A leucine on a short helical stretch of a bacterial rhodanese domain-containing protein, flanked by greasy side chains and acidic ones, marks the site this antibody Fv is modelled against. Every structure here is computed, and every binding outcome is inferred from those structures rather than measured.

The target sequence: MKLGYTDVYCFRGGIPEWRSFSYPMVVNEASMKMRIKKLKPKKLAKLMKKTDIFVVDVRPKDFKRDSSFIIGSIHCPLLDLTERYHEFPKDKQIVLTDWAMRQSPLAAKYLINEGYPVIGVLKGGIERWKHDNLPVENR

The starting Fv: VH: QVQLVQSGAEVKKPGSSVKVSCKASGGTFSPSRFSWVRQAPGQGLEWMGGILPIFGFRNYAQKFQGRVTITADESTSTAYMELSSLRSEDTAVYYCARWWPSRRGKLRYYWGRGTLVTVSS VL: DIQMTQSPSTLSASVGDRVTITCRASEGVEYSVAWYQQKPGKAPKLLIYKATTLESGVPSRFSGSRSGTEFTLTISSLQPDDFATYYCQQYASGPYTFGGGTKVEIK

Computed backbone of the complex, before any changes:
């Protein structure tokens, strides 16, 4: 199968990199049907004060738009998730986030299928979290 | 238990295309990374590109950008590499390699036996 | 692209010698470096991953080390089975580039 994954080659810094120029060609329909709970930023913030929530940010390692992270979150780029997910606790509730919720649902579906206790994704991602004036740290 | 079976040797004319297959058995297909690596006679290993099927990530070395297409088919557990506009310098053994983490973080890494592609007039 | 500069390109050694092969990454790769052994007509065989971790079934005379962006494969006492070509590879950032190779030959 051939996607015309970007026949337009966009340079940032002039170096090709691992990128999804198009959405996954092999994402099966069962994965697309899995429903992932979307947690509003203020609801997640409230939960984090009451419970030790394991927050995973799947933004790329070279995400230049914004270097801020939810306080206490772990950065595990989506590209690395299948290699690094074994490091995650199985006894803590897990929430996935990214910039604007475009890729965090993919990470959530993967971890659920691997038996991890994912409770949802951050609705609207870090973008909305910051828009709601919730705390971040720079890394 | 894990095996990678590559398609057979091919003889191609300049200007044509070749599509090499790599059927994976054992393990879980889509979370694995698949790489294509070639080796011209008497030369070193050259990474061509790779795919992580579960999320659709693909990457190509700059040298092959525009000529190589790497795909995967989960239903048949097969990865593919297609190289177009073949030249005599594309004569090489083409390897697929598969890697994925074990549950204990140990890297599992396997190579196919290689597929000889000969480009001659 | 991250370049892996491997040296030397050829190395002559005798059985029992300590052999050291070096790769330098052009950028930070942390520990995401692998070492392979290849004999003529065969696919490469993984020796070391995560820069320092020995693959199962690989003899303990092989070891890997990291200092910053410099990576070293060491064979503590060369055996007849070790005459081969060795490659490093970074897998930190795509494209996952190889070093140019080191052919270890009998002196």
């Amino acid at each position: 199968m051939k996607l015309g994954y970007t026949d337009v080659y966009c340079f940032r810094g002039g170096i090709p990199e691992w990128r999804s120029f198009s959405y996954p060609m092999v994402v099966n329909e069962a994965s697309m049907k899995m429903r992932i709970k979307k947690l509003k930023p203020k609801k997640l913030a409230k939960l984090m004060k009451k419970t030790d929530i394991f927050v995973v940010d799947v933004r790329p390692k070279d995400f230049k738009r914004d270097s801020s992270f939810i306080i206490g979150s772990i950065h595990c780029p989506l590209l690395d998730l299948t290699e690094r997910y074994h490091e995650f606790p199985k006894d803590k509730q897990i929430v996935l986030t990214d910039w604007a919720m475009r890729q965090s649902p993919l990470a959530a579906k993967y971890l659920i299928n691997e038996g991890y206790p994912v409770i949802g994704v951050l609705k609207g991602g870090i973008e909305r979290w910051k828009h709601d004036n919730l705390p971040v740290e720079n890394r | 238990q894990v095996q990678l079976v590559q398609s057979g040797a091919e003889v191609k004319k300049p200007g044509s295309s070749v599509k090499v297959s790599c059927k994976a058995s054992g393990g879980t297909f889509s979370p694995s990374r698949f790489s294509w690596v070639r080796q011209a006679p008497g030369q070193g290993l050259e990474w061509m590109g790779g795919i992580l099927p579960i999320f659709g990530f693909r990457n190509y070395a700059q040298k092959f950008q525009g000529r190589v297409t790497i795909t995967a088919d989960e239903s048949t557990s097969t990865a593919y590499m297609e190289l177009s506009s073949l030249r005599s310098e594309d004569t090489a053994v083409y390897y697929c390699a598969r890697w994925w983490p074990s549950r204990r973080g140990k890297l599992r890494y396997y190579w196919g036996r290689g597929t000889l592609v000969t480009v001659s007039s | 692209d991250i370049q892996m500069t491997q040296s030397p390109s050829t190395l002559s050694a005798s059985v029992g010698d300590r052999v050291t092969i070096t790769c330098r990454a052009s950028e930070g790769v942390e520990y995401s470096v692998a070492w392979y052994q290849q004999k003529p007509g065969k696919a490469p065989k993984l020796l070391i991953y995560k820069a320092t971790t020995l693959e199962s079934g690989v003899p303990s005379r092989f070891s890997g080390s990291r200092s910053g962006t410099e990576f070293t494969l060491t064979i503590s006492s060369l055996q007849p089975d070790d005459f081969a070509t060795y490659y490093c590879q970074q897998y930190a950032s795509g494209p996952y580039t190889f070093g140019g190779g080191t052919k270890v030959e009998i002196k």

Numbering runs sequentially along each chain. VH and VL mark antibody residues, and each mutant is built on and compared with the running best, initially the starting Fv.

How would you classify the effect of VH Phe57 to Asp with VH Arg103 to Ala: enhancing, neutral or detrimental? Strongly detrimental, by prediction. Phe57 in CDR-H2 lies against target Trp18, Ser20, Leu78 and Leu79, while Arg103 in CDR-H3 pairs with target Glu114 near the like charge of Lys90. The mutant has no reliable pose. A carboxylate among greasy residues is a plausible cause, but the lost salt bridge could also matter.

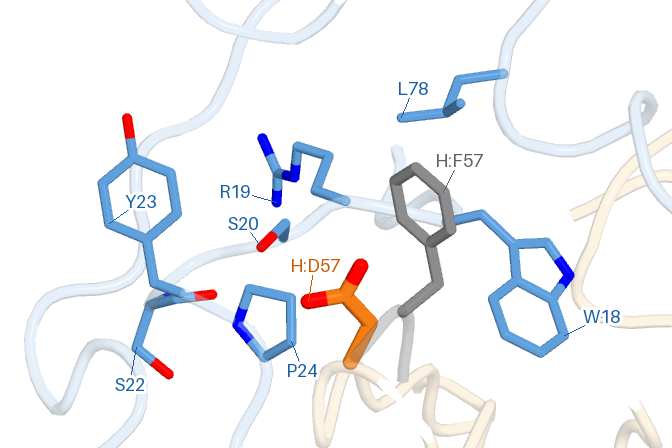
VH Phe57 to Asp is overlaid on the earlier pose near target Trp18, Ser20 and Leu78, with the old side chain gray, the new one orange and target residues blue. These views use one predicted model apiece and draw its polar contacts as dashes; the discussion ignores those that don't recur across predictions.

What does VH Phe55 to Leu do to predicted binding? Negative, and heavily so. The CDR-H2 ring nestles among target Leu78, Leu81, Thr82, Leu106 and Tyr110, and with leucine the complex cannot be placed confidently. Greasiness alone seems insufficient: this patch probably needs the larger, flatter side chain.

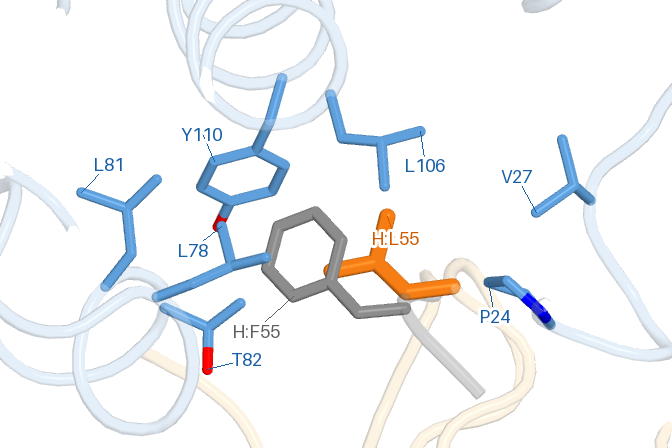
VH Phe55 to Leu is overlaid on the earlier pose amid target Leu78, Leu81, Leu106 and Tyr110.

Would you expect VH Leu52 to Glu with VH Ile54 to Leu to help engage the target? No, they should hinder engagement severely. These CDR-H2 residues cover target Leu79 and Tyr110 respectively, and no trustworthy pose remains. Charge against Leu79 is the likelier culprit, though the change in branching is not tested alone.

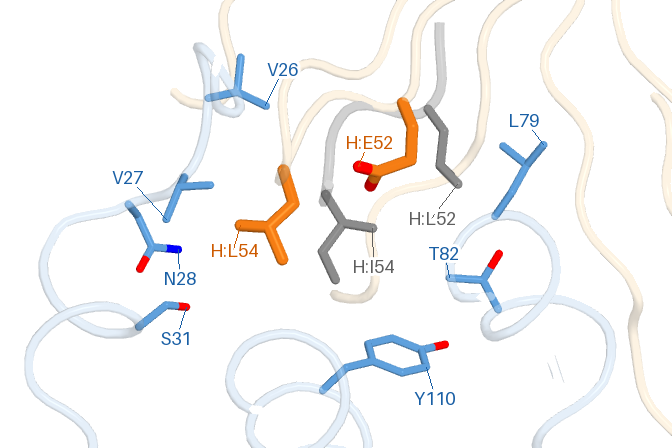
VH Leu52 to Glu and Ile54 to Leu are overlaid on the earlier pose near target Leu79 and Tyr110.

Would VH Phe57 to Tyr with VL Tyr96 to His destabilise the complex? Yes, it is likely much less stable. Both original rings touch target Trp18, the VL one from CDR-L3. The mutant's placement is uncertain, so we cannot tell whether the added hydroxyl or the smaller, more polar histidine is responsible.

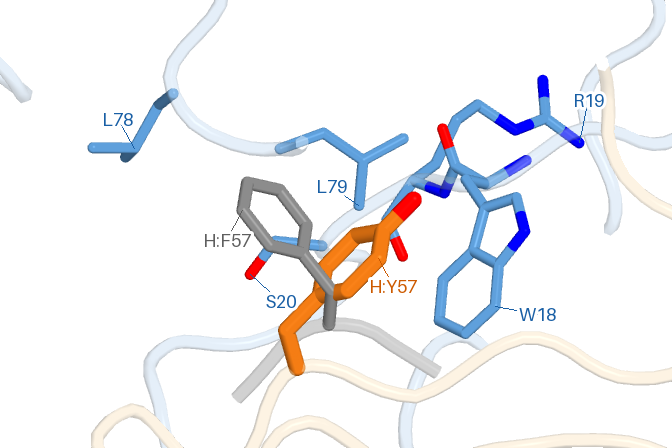
VH Phe57 to Tyr is overlaid on the earlier pose beside target Trp18, Leu78 and Leu79.

Do VH Arg33 to Phe, VH Leu52 to Tyr and VL Tyr96 to Ser make the binder less effective? Yes, far less in the prediction. Arg33 in CDR-H1 hydrogen-bonds to the backbone of target Leu79 and forms a salt bridge with Glu83, and phenylalanine can do neither. Tyrosine may also crowd target Leu79, while serine removes a ring from Trp18. No dependable pose emerges.

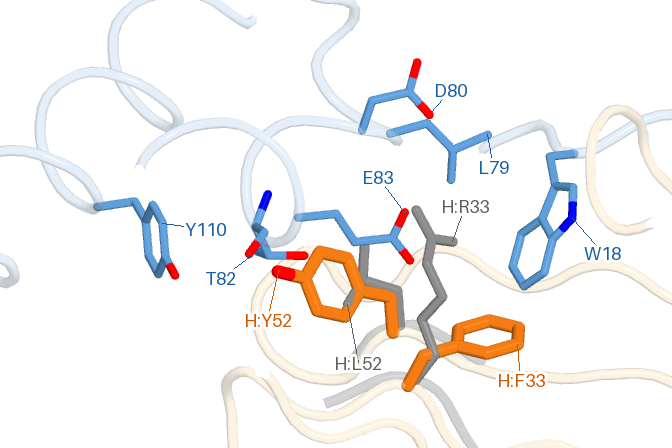
VH Arg33 to Phe and Leu52 to Tyr are overlaid on the earlier pose near target Leu79, Asp80 and Glu83.

Weaker or stronger: the binder with VH Phe57 to Leu? Stronger, as modelled, and it becomes the running best. Leucine keeps the ring's partners, target Trp18, Ser20, Leu78 and Leu79, while the pose shifts and VH Pro31 leaves target Tyr110. A smaller hydrophobe may settle more comfortably, but the contacts alone do not explain the gain.

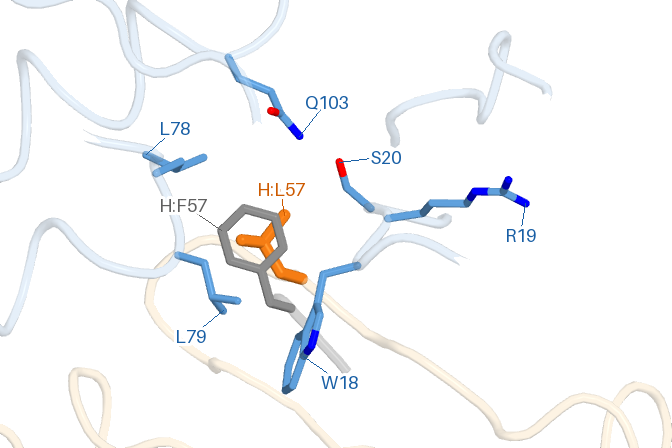
VH Phe57 to Leu is shown with target Trp18, Ser20, Leu78 and Leu79.

Are VH Pro31 to Lys, VH Leu52 to Val and VL Ser93 to Asp together enhancing, neutral or detrimental? The prediction is sharply detrimental. Pro31 now rests on target Thr82 and hydrogen-bonds to it through the backbone, Leu52 covers target Leu79, and Ser93 hydrogen-bonds to target Asp62. With no credible new pose, a looser CDR-H1, valine's shorter reach and repulsion between aspartates all remain possible causes.

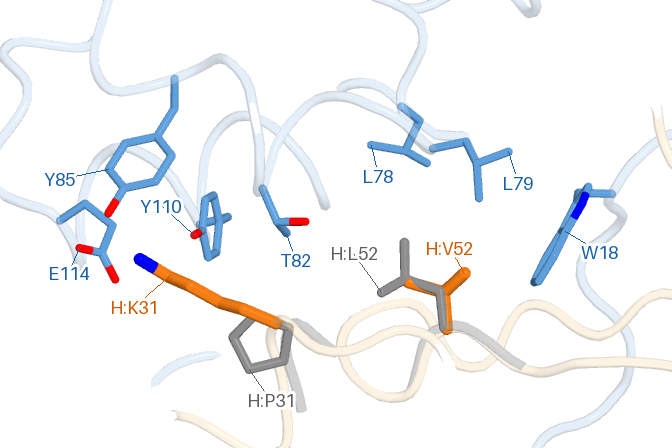
VH Pro31 to Lys and Leu52 to Val are overlaid on the earlier pose near target Leu79 and Thr82.

What is the effect of VH Pro101 to Val? Neutral, by prediction, so proline stays. This CDR-H3 residue touches target Thr82 and Glu83. Valine keeps only Glu83, and VH Arg103 loses touch with target His86, suggesting that these lost contacts contribute little.

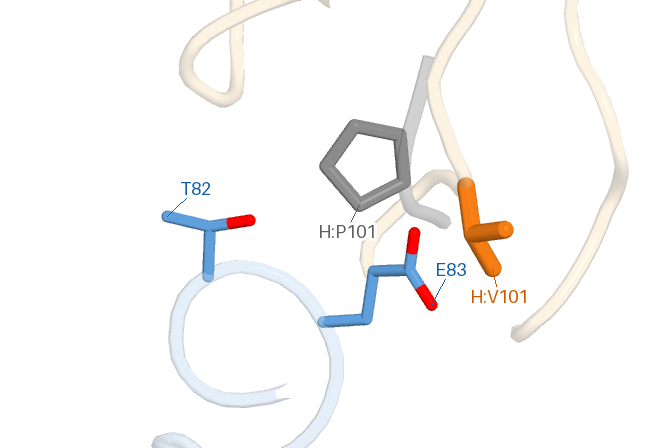
VH Pro101 to Val is shown beside target Thr82 and Glu83.

Should VH Pro31 to Tyr, Leu57 to Ile and Arg104 to Lys help engagement? No, they are expected to hinder it greatly, and the pose becomes unreliable. Arg104 in CDR-H3 has no lasting target contact, so suspicion falls on the bulky tyrosine at target Thr82 or the differently branched isoleucine beside target Leu78 and Leu79.

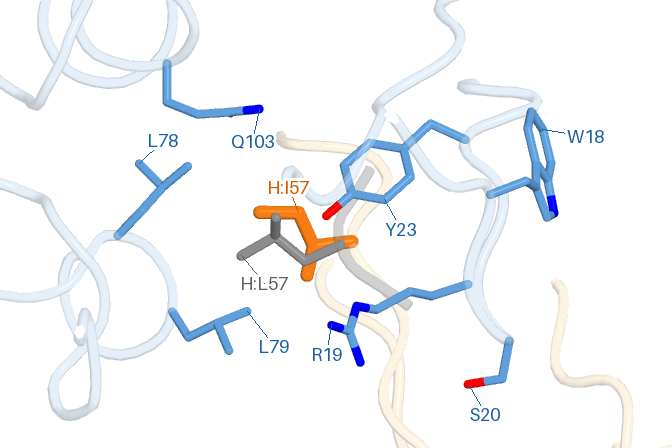
VH Leu57 to Ile is shown near target Trp18, Leu78 and Leu79.

Would you expect VH Gly50 to Phe, Trp99 to Ser and Pro101 to Leu to destabilise the complex? Yes, probably by a wide margin. Gly50 only grazes target Trp18 and Trp99 has no stable contact, whereas Phe50 reaches target Leu79 and Ser99 hydrogen-bonds to Glu83. Leu101 trades target Thr82 for Tyr85 and His86, keeping Glu83. However, the pose moves, and VH Asn59, Tyr60 and Arg103 lose target Trp18, Phe21 and His86 respectively. New contacts may not repay disturbing the loops' own packing.

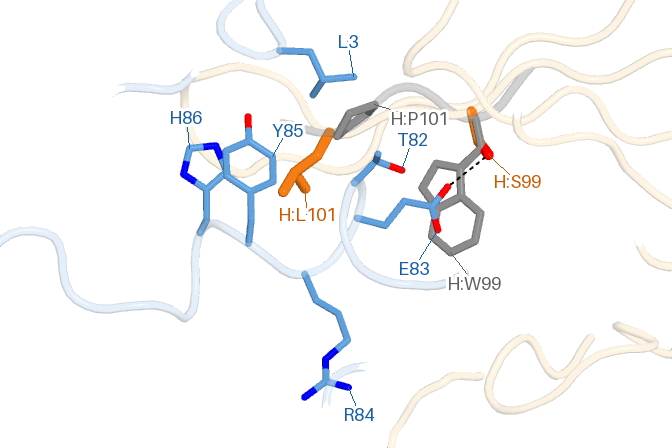
VH Trp99 to Ser and Pro101 to Leu are shown near target Glu83, Tyr85 and His86, with the old binder overlaid on the new pose.

Do VH Ser102 to Asp, VL Ser32 to Arg and VL Tyr96 to Arg render the binder less effective? No, it is predicted to be more effective, and all three enter the running best. Arg96 gives up tyrosine's packing and hydrogen bond with target Trp18 for a salt bridge with Glu83. In CDR-L1, where serine had no steady partner, Arg32 pairs with target Glu87 and leans on Arg84 despite their like charges. Asp102 loses serine's faint touch on target His86. As the pose shifts, VH Asn59 moves from target Trp18 to Leu79, and VH Leu52 gains target Thr82. Matching the acidic surface plausibly helps, though no mutation is isolated.

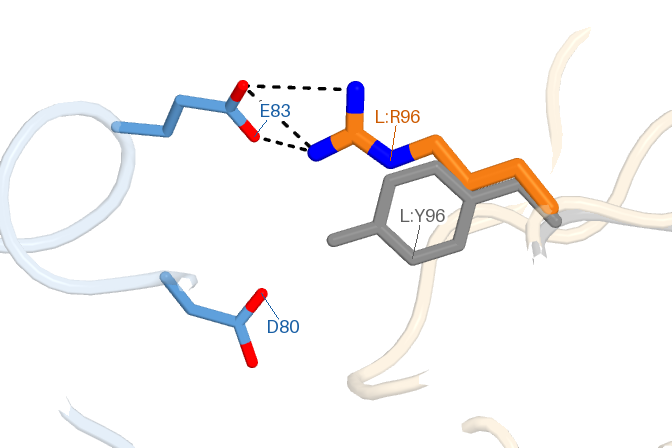
VL Tyr96 to Arg is shown with target Asp80 and Glu83, with the old binder overlaid on the new pose.

Is the binder with VH Asn59 to Trp weaker or stronger? Weaker, in the model. Either side chain lies on target Leu79, but with tryptophan the pose shifts. VH Arg33 switches from target Asp80 to Glu83, VL Arg32 leaves target Arg84 and pairs with Asp80, and VH Leu52 loses target Thr82. The bulk seems to displace its neighbours to no benefit.

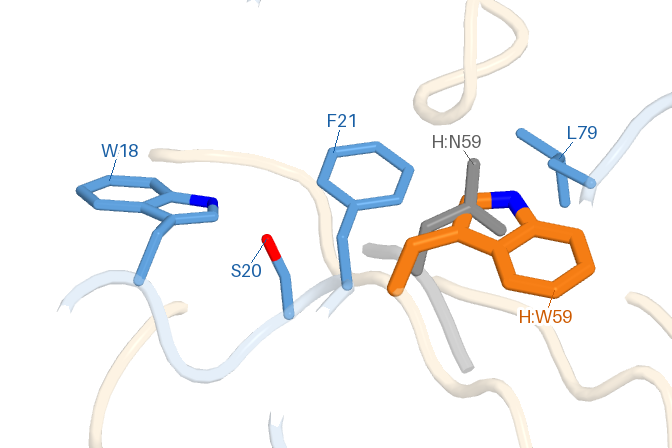
VH Asn59 to Trp is shown near target Trp18, Phe21 and Leu79.

How would you classify VL Ser93 to Asp on its own? Predicted neutral, so serine stays. Both residues rest against target Lys61, and although the pose moves, no salt bridge appears. Opposite charges apparently need suitable geometry as well as proximity.

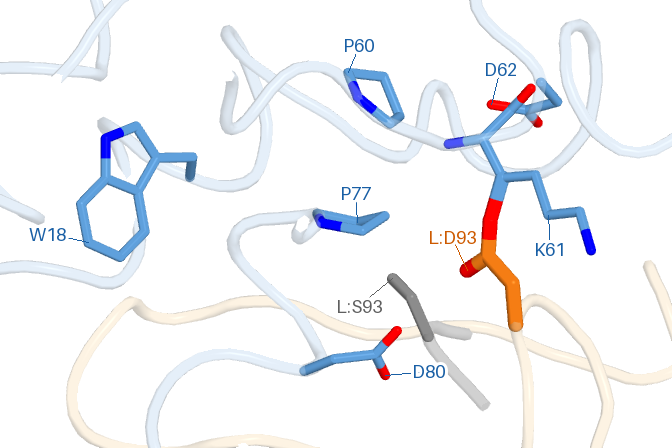
VL Ser93 to Asp is shown near target Lys61 and Asp62.

How do VH Gly56 to Leu, VH Leu57 to Tyr and VL Ser93 to His affect predicted binding? Negatively, and by a lot. Position 56 merely brushes the target, at Tyr23 before and Tyr5 after, and His93 still touches target Lys61. Tyr57 keeps target Leu79 but loses Leu78. In the shifted pose, VH Pro31 loses its hydrogen bond to target Thr82, and VH Arg33 slips off target Leu79 and swaps Asp80 for Glu83. Replacing the glycine may distort CDR-H2, or tyrosine may fit poorly.

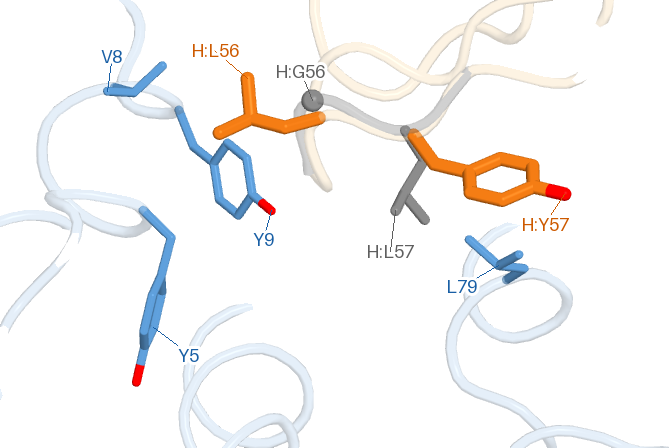
VH Gly56 to Leu and Leu57 to Tyr are shown near target Tyr5 and Leu79, with the old binder overlaid on the new pose.

Would you expect VH Arg103 to Pro with VL Ala92 to Asp to help engagement? Yes, they should help, and both join the running best. Ala92 in CDR-L3 scarcely reaches target Lys61, whereas aspartate forms a salt bridge with it. Pro103 replaces an arginine that now lacks a steady partner, and just skims target His86. The pose shifts and VL Arg32 loses target Glu87. The new charge pair is an attractive explanation, but a stiffer CDR-H3 could contribute.

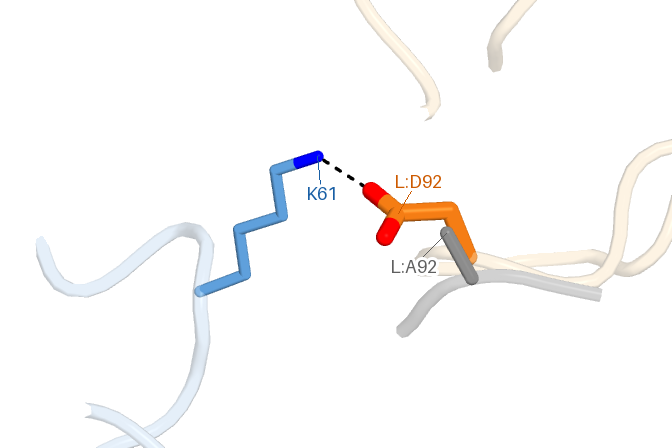
VL Ala92 to Asp is shown with target Lys61.

This mutant is the overall best, with a confidently modelled interface and far better predicted binding than the start. It carries VH Leu57, Asp102 and Pro103, and VL Arg32, Asp92 and Arg96.

Its sequence: VH: QVQLVQSGAEVKKPGSSVKVSCKASGGTFSPSRFSWVRQAPGQGLEWMGGILPIFGLRNYAQKFQGRVTITADESTSTAYMELSSLRSEDTAVYYCARWWPDPRGKLRYYWGRGTLVTVSS VL: DIQMTQSPSTLSASVGDRVTITCRASEGVEYRVAWYQQKPGKAPKLLIYKATTLESGVPSRFSGSRSGTEFTLTISSLQPDDFATYYCQQYDSGPRTFGGGTKVEIK

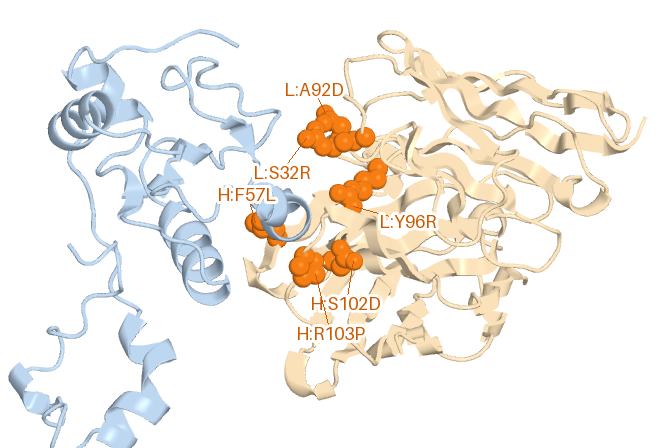
The final complex is shown with the target pale blue, the binder pale orange and the side chains that differ from the start as orange spheres.

For this target, the predictions favor a hydrophobic CDR-H2 over target Leu78, Leu79, Leu81, Leu106 and Tyr110: phenylalanine at VH 55, leucine at VH 52 and 57, and isoleucine at VH 54. VH Pro31 and Pro101 lie against target Thr82. Around this core they favor complementary charges, with VH Arg33 and VL Arg96 meeting target Asp80, Arg96 also reaching Glu83, and VL Asp92 meeting target Lys61.

They argue most directly against shrinking VH Phe55 to leucine or enlarging VH Asn59 to tryptophan. Acids at VH 52 or 57, tyrosine at VH 57, and replacement of VH Pro31 or Arg33 also look worth avoiding, although that evidence comes only from combined mutations.